# Tuning a minibinder against the ATP synthase epsilon chain

The target, the ATP synthase epsilon chain of Chelativorans sp.: MAKTFTFELVSPERLLLSEEVEQVVIPGTEGEMTVMAEHAPVMTGIKPGVITVVRAGSEREQFVVFGGFADITPDGCRLLAESATRVKELDRADLARRIEEVRAEVQGARDHETRTKAEEFLGQLTTLEGALLPA

The starting binder, 68 residues long: SVLAEFYKHFDELFDFMEKYGPESPKNDKEARKMYLTAKDLLIQYRALQEAAKSGGAGAALAAKLLNQ

Backbone model:
């Protein structure tokens, strides 16, 4: 039986999570991270992508996140999300709207670093949009 | 400490969303404010961590602030 830790996700929108889980995979700004019980303390930014939660019994559920931060300790993971949605409940219109917002950021970027980060973000969102389309 | 303040504000937002949720525009605006407060604390915390690692003149002060 794998050890569990408390995973909490809060956003200023509908999604709220507080549960004991075996593992969470998060899209950290410096790379994908797998969080398990007794993980060393880490604070990381969250780039847009998919969070995968592994519960007891190997049950998996995925969530789309659109930015945020994660505080990881040996006892738990607290994720402050700007916006997050269960993949099975994802509203395609909201994703399309978010994509257009990021396109505007790319067009309005005043320096190379800001533009490159916005372009990377846009690429991740459009990849996510493509993965959710049936064909 | 900055991290302790983050935990406080994280929990406040969690409790707010659990009780009220975004069922009305007023709650959405208030939830957004609470989110931004918690986010600013994390940004501050990360900035202090980076300064503490730099080894420069401000590193000792940054490390002290991290432990307050």
């Amino acid at each position: 039986m794998a050890k569990t830790f408390t995973f909490e996700l809060v956003s200023p929108e509908r999604l709220l999570l507080s549960e004991e889980v075996e593992q969470v995979v998060i899209p950290g700004t410096e790379g994908e991270m797998t969080v398990m019980a007794e993980h060393a303390p880490v604070m990381t930014g969250i780039k847009p992508g998919v969070i995968t939660v592994v519960r007891a019994g190997s049950e998996r559920e995925q969530f789309v996140v659109f930015g945020g931060f994660a505080d990881i300790t040996p006892d738990g993971c607290r994720l402050l999300a700007e916006s997050a949605t269960r993949v099975k409940e994802l509203d395609r219109a909201d994703l399309a709207r978010r994509i257009e917002e990021v396109r505007a950021e790319v067009q309005g970027a005043r320096d190379h670093e800001t533009r490159t980060k916005a372009e990377e973000f846009l690429g991740q969102l459009t990849t996510l949009e493509g993965a959710l389309l049936p064909a | 400490s900055v991290l302790a303040e983050f935990y406080k504000h994280f929990d406040e937002l969690f409790d707010f969303m659990e009780k009220y949720g975004p069922e009305s525009p007023k709650n959405d605006k208030e939830a957004r404010k609470m989110y931004l407060t918690a986010k600013d604390l994390l940004i501050q915390y990360r900035a202090l961590q980076e300064a503490a690692k730099s080894g420069g003149a401000g590193a000792a002060l940054a490390a002290k602030l991290l432990n307050q």

The site is a surface of strands and adjoining loops. Target V10, M43, F69 and L80 offer nonpolar side chains, bordered by charged E8, D71 and R78, with P12 and E13 in a loop. The binder's first helix lies against target V10 and its neighbors, while the second runs from P12 past L80 to F69 and M43.

All structures here are predicted, and every binding outcome is computed from them rather than measured. Each variant is built on the running best and compared with it. Mutations always refer to the binder.

## Variant 1: Y7H, L13M, E18F

In the first helix, Y7 hydrogen-bonds to target D71 and touches R78, L13 meets target V10, and E18 meets target L16. Predicted binding is far weaker with the three mutations. No reliable pose emerges, so the cause cannot be traced.

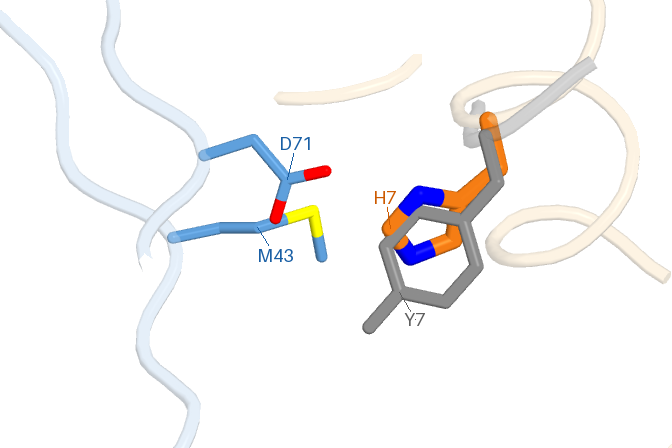
Y7H near target M43 and D71, with the old binder overlaid on the new pose, the old side chain gray, the new one orange and target residues blue. These views use one predicted model apiece and draw its polar contacts as dashes; some don't hold up in repeat predictions, and the text doesn't count them.

## Variant 2: Y7H, E18L, Y35R

Binder Y7 and E18 change again, along with Y35, whose ring spans target P12, L80, A81 and E82. The modelled interaction gets weaker. In an altered pose, H7 only grazes target M43 and D71, L18 meets target E8 and L15, and R35 retains only target P12. Losing the broad aromatic contact may contribute.

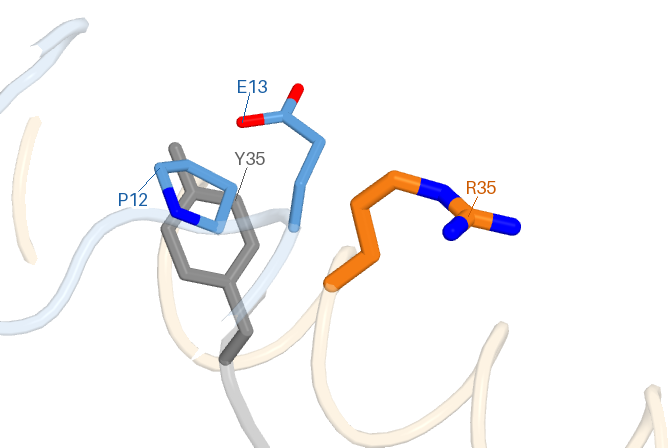
Y35R near target P12 and E13, with the old binder overlaid on the new pose.

## Variant 3: K39I

Binder K39, in the second helix, rests against target F69. This single mutation makes predicted binding far weaker and leaves the binder's placement uncertain. The contacts do not explain why, but a nonpolar neighbor is evidently no guarantee that isoleucine will suit.

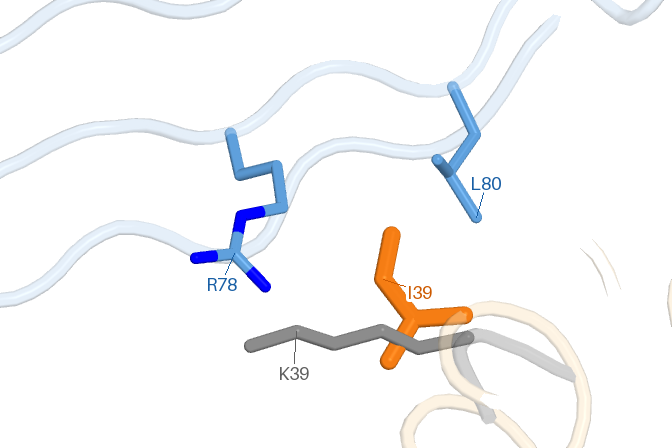
K39I near target R78 and L80, with the old binder overlaid on the new pose.

## Variant 4: M17I

Binder M17 reaches target P12, E13 and L16. With isoleucine, the modelled interaction is much weaker, and no dependable pose forms. Isoleucine branches near the backbone and may fit these particular surroundings less readily than flexible methionine.

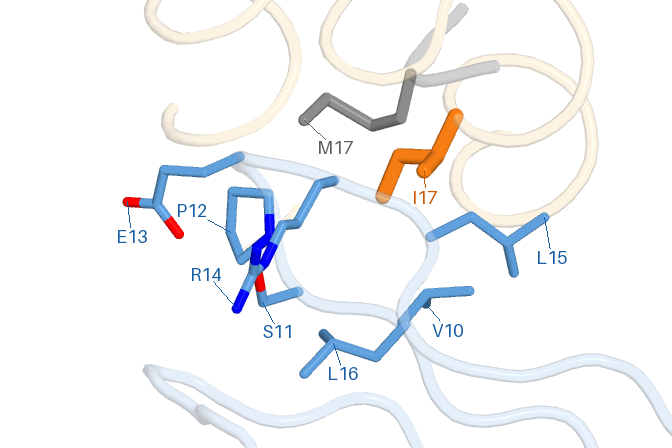
M17I beside the target stretch from V10 to L16.

## Variant 5: L3W, R32K, Y45V

Binder L3 grazes target M43 and D71, R32 touches target P12 and forms a salt bridge with E13, and Y45 covers target M43. Predicted binding weakens sharply. Without a trustworthy pose, the contacts offer no explanation.

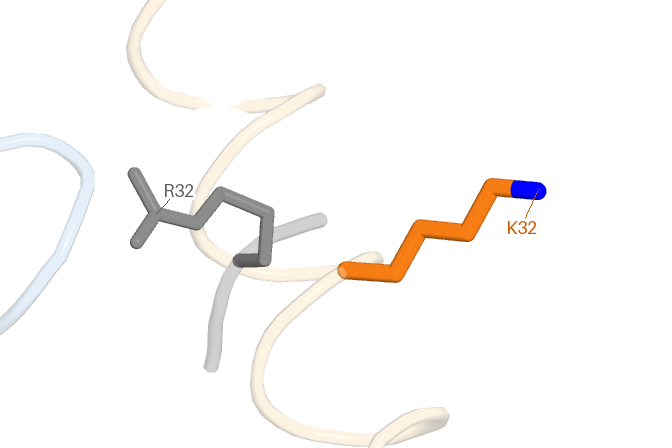
R32K, with the old binder overlaid on the new pose and no target residue near enough to draw.

## Variant 6: R32N, K39I, L42S

Along the second helix, R32 pairs with target E13, K39 touches target F69, and L42 meets target M43 and F69. The result is a far weaker modelled interaction with no settled pose. K39I, damaging by itself, may be enough to account for it.

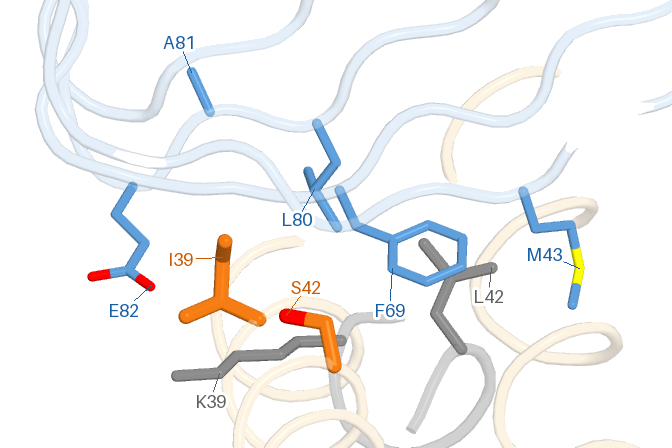
K39I and L42S near target M43, F69 and L80.

## Variant 7: M17I, Y35F, L65K

Binder M17 and Y35 both touch target P12, while L65, in the third helix, has no steady target contact. Predicted binding is far weaker, and the pose is unreliable. Because M17I does this alone, little can be inferred about its companions. The starting design remains the running best.

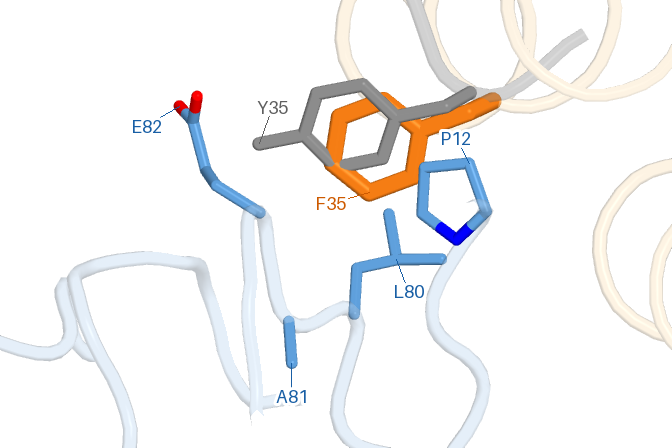
Y35F beside target P12, L80, A81 and E82.

## Variant 8: M17I, P22T, L42A

Binder M17 contacts target P12, E13 and L16, loop residue P22 meets target E13 and R14, and L42 meets target M43 and F69. The modelled interaction gets stronger, and all three mutations enter the running best.

Binder I17 now touches target P12 and L16, T22 only brushes the target loop, and A42 keeps both partners. Binder F6 gains target M43 and L80, and R46 gains target T44. The smaller alanine may let the helices settle closer, or removing proline may accommodate I17. Neither idea is tested separately, but the effect of M17I depends on its context.

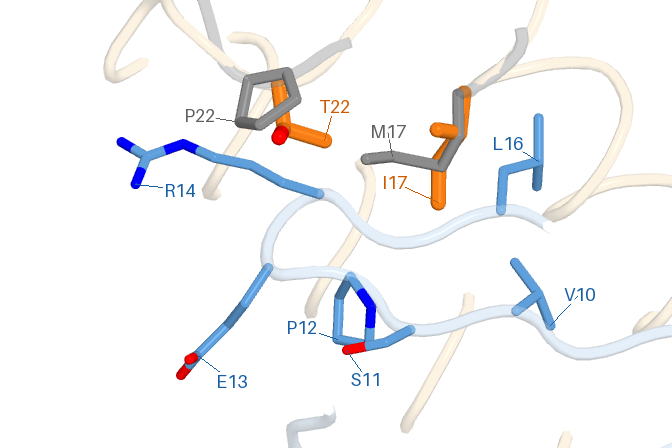
M17I and P22T near target P12, E13, R14 and L16.

## Variant 9: F14K, D28L, I43E

Binder F14 lies against target V10, L16, L17 and S18, D28 has no steady partner, and I43 touches target F69. Predicted binding is stronger, making this the running best.

Binder K14 forms a salt bridge with target E8 while touching V10 and L15. Binder L28 reaches target E13, and E43 stays on target F69. Binder T22 also gains a hydrogen bond to the backbone of target E13. Lysine plausibly suits its site by offering both a nonpolar stem and a complementary charge, though the gain belongs to the three mutations together.

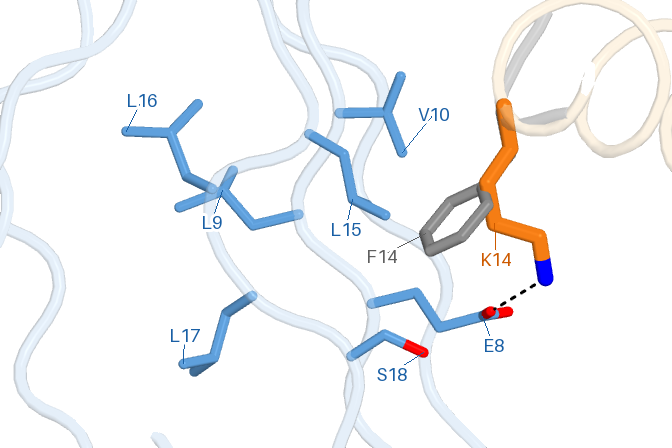
F14K near target E8, V10 and L15 through S18.

## Variant 10: K14R, R32M, K39V

Binder K14 and R32 form salt bridges with target E8 and E13, respectively, and K39 touches target F69. The modelled interaction gets slightly weaker. Binder R14 preserves its bridge and V39 keeps its partner, but M32 retains only target P12. The lost charge pair may be partly offset by a new one between binder D11 and target R78.

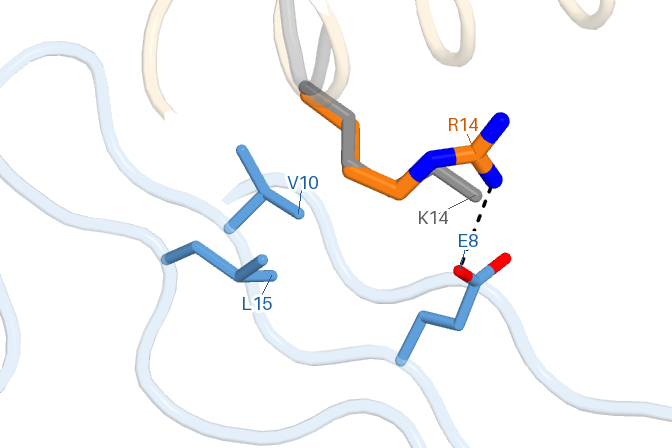
K14R beside target E8, V10 and L15.

## Variant 11: F10E, I17E, E43Y

Binder F10 sits among target E8, V10, R78, L79 and L80, while I17 now touches target R14 and E43 touches target F69. Predicted binding becomes much weaker, with no credible pose. One likely cost is replacing a central ring with a negative charge near target E8.

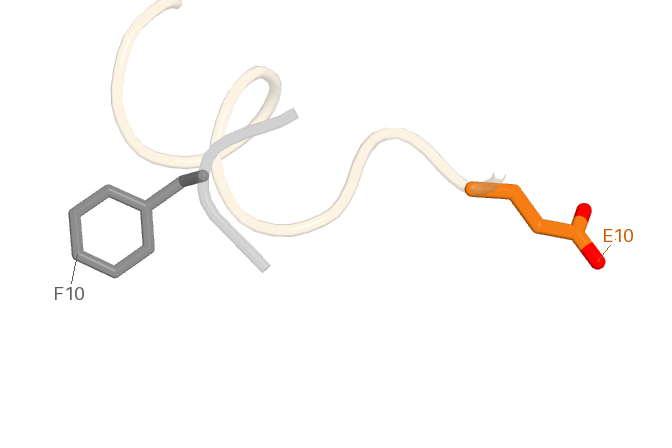
F10E, with the old binder overlaid on the new pose and no target residue near enough to draw.

## Variant 12: F10L, Y35F, Y45R

Binder F10 and Y35 both contact target L80, and Y45 covers target M43. Changing all three aromatics makes the modelled interaction far weaker. Binder L10 reaches only target R78 and L80, whereas F35 and R45 keep their predecessors' partners. Reduced coverage at position 10 is therefore the leading suspect, although it is not isolated.

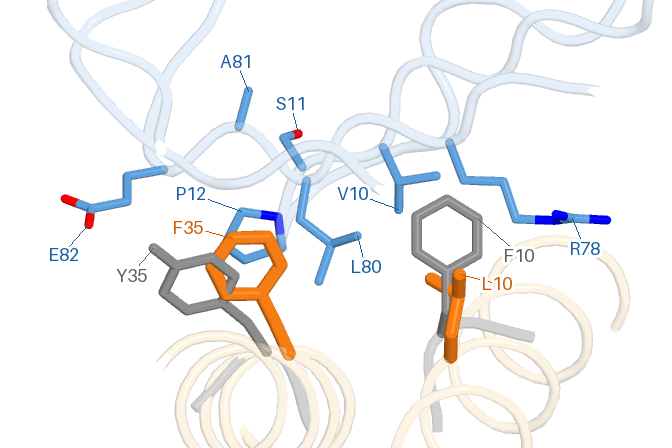
Y35F and F10L near target V10, P12, R78 and L80.

## Variant 13: K14N, E18L, A31S

Binder K14 pairs with target E8, E18 touches target L15, and A31 touches target P12. Predicted binding is essentially unchanged, so the running best stays.

Binder N14 hydrogen-bonds to target E8, L18 keeps target L15, and S31 adds a hydrogen bond to the backbone of target P12. These neutral bonds may compensate for the missing salt bridge.

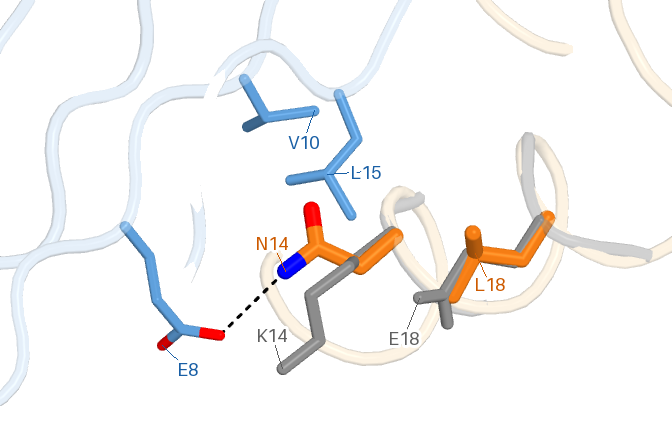
K14N and E18L beside target E8, V10 and L15.

## Variant 14: I17Y, T22D, Y35M

Binder I17 touches target R14, T22 bonds to the backbone of target E13, and Y35 links target P12 with L80 through E82. The modelled interaction weakens greatly. The binder adopts a different pose, placing Y17 by target T44 and F69, D22 loosely by target V42 and M43, and M35 by target D71 and R78. The replaced residues may together anchor the original placement.

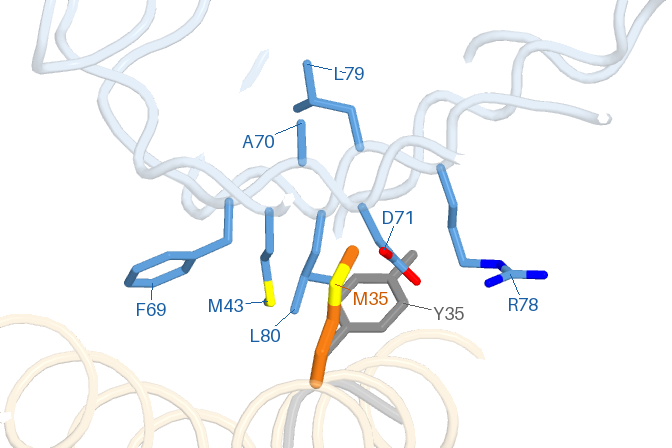
Y35M near target M43, D71, R78 and L80, with the old binder overlaid on the new pose.

## Variant 15: D11P, Y35F, Q49K

Binder D11 lies near the like-charged target E8, Y35 covers target P12 and L80, and Q49 hydrogen-bonds to the backbone of target M43. Predicted binding is far weaker, and no pose is convincing. Proline lacks the backbone NH needed for helical hydrogen bonding, so it may distort the first helix beside binder F10.

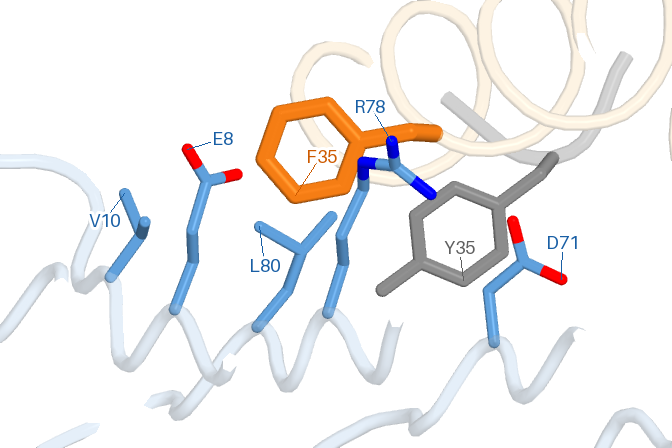
Y35F with target E8, V10, D71, R78 and L80, the old binder overlaid on the new pose.

## Variant 16: F10W, R32W, R46F

Binder F10 occupies the patch around target V10 and L80, R32 pairs with target E13, and R46 lies along target M43, T44 and F69. A much weaker modelled interaction follows. Binder W10 and F46 keep the same partners, while W32 touches target P12 and E82 without a salt bridge. That loss or the bulkier rings may be responsible, but the contacts alone hardly explain so large a drop.

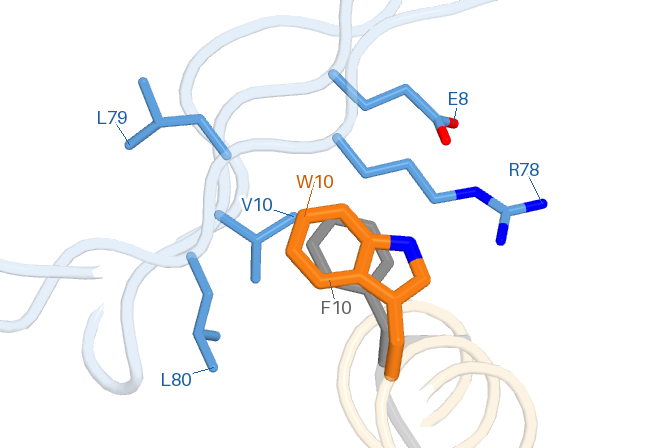
F10W among target E8, V10, R78, L79 and L80.

## Variant 17: Y35N, A38V, Q49E

Binder Y35 and A38 share target L80, and Q49 bonds to the backbone of target M43. Predicted binding is weaker. Binder V38 stays on target L80, but N35 no longer reaches target A81 or E82, and E49 loses the hydrogen bond. The bridge from binder R32 to target E13 also disappears. Several modest losses probably add up, and variant 9 remains the running best.

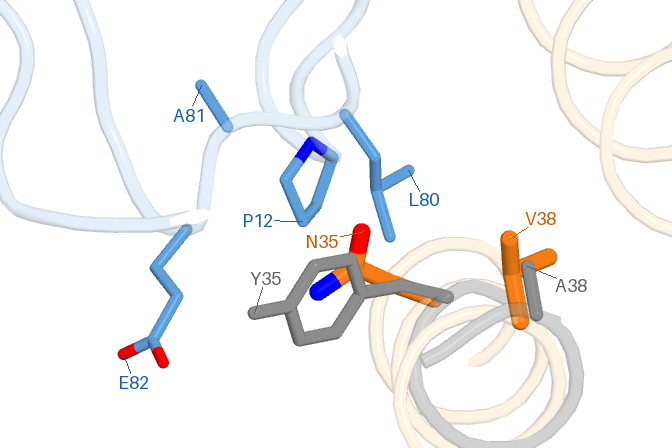
Y35N and A38V beside target P12, L80, A81 and E82.

## Variant 18: Y7K

Binder Y7 hydrogen-bonds to target D71 and leans on R78. With lysine, the modelled interaction gets stronger, and the mutation joins the running best.

Binder K7 loses that bond and lies against the like-charged target R78, so its own contacts do not explain the gain. Elsewhere, binder D11 forms a salt bridge with target R78, F6 regains target L80, and R46 reaches target G45. The benefit may come from this adjustment of the wider interface.

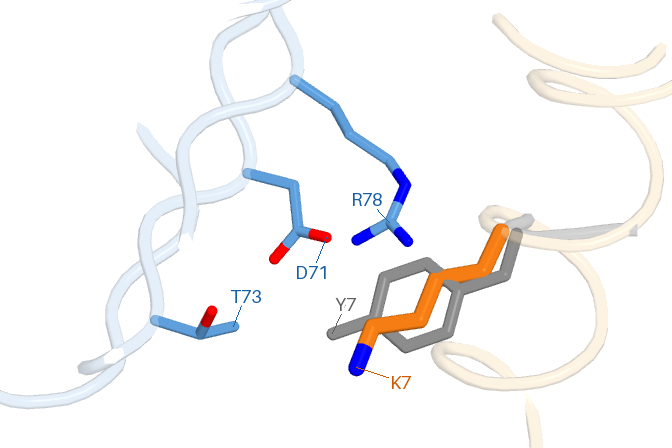
Y7K near target D71, T73 and R78.

## Variant 19: K33R, A42I, Q49M

Binder K33 has no steady partner, A42 meets target M43 and F69, and Q49 bonds to the backbone of target M43. Predicted binding turns far weaker. Neither R33 nor M49 holds a steady target contact. Binder I42 keeps both partners, but F6 loses target M43 and L80, and A38 loses target L80. Extra bulk at position 42 may push the surfaces apart, compounding the lost hydrogen bond.

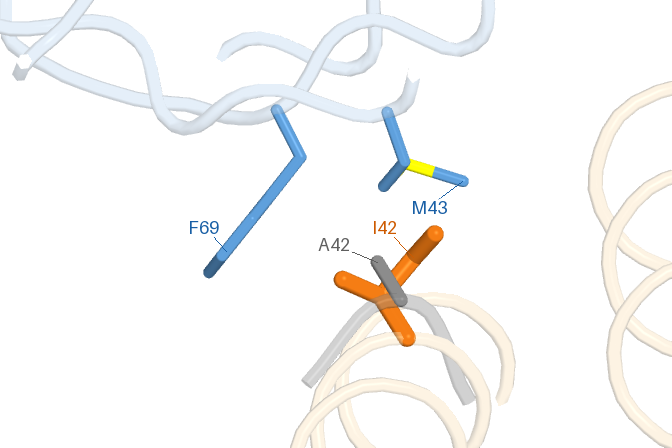
A42I beside target M43 and F69.

## The final design

The best design overall is variant 18, carrying Y7K, F14K, M17I, P22T, D28L, L42A and I43E. Its interface is confidently modelled, and its predicted binding is far stronger than that of the starting design.

Its sequence: SVLAEFKKHFDELKDFIEKYGTESPKNLKEARKMYLTAKDLAEQYRALQEAAKSGGAGAALAAKLLNQ

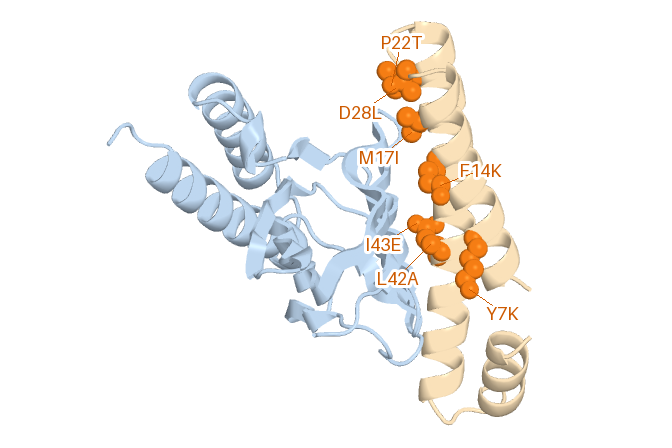
The final complex, with the target pale blue, the binder pale orange and side chains that differ from the start as orange spheres.

## What this target wants from a binder

The predictions favor two aromatic anchors: binder F10 on the strand surface around target V10 and L80, and binder Y35 between target P12 and L80 through E82. Every variant changing either has weaker predicted binding, although each also carries other mutations.

Against target M43 and F69, the favored arrangement is a small alanine at binder position 42, surrounded by the longer side chains of F6, K39, Y45 and R46. At the edges, the models favor polar partners: a positive or hydrogen-bonding residue at binder position 14 for target E8, R32 for target E13, and D11 for target R78. Binder T22 and Q49 bond to the target backbone, and lysine is preferred to tyrosine at position 7, apparently for indirect reasons.

The predictions argue against isoleucine at binder position 39 in the starting context, and accept it at 17 only in designs that also carry P22T and L42A. With less certainty, they discourage charge or altered size at 10, proline at 11, bulk at 42, and giving up the polar bonds at 32 and 49.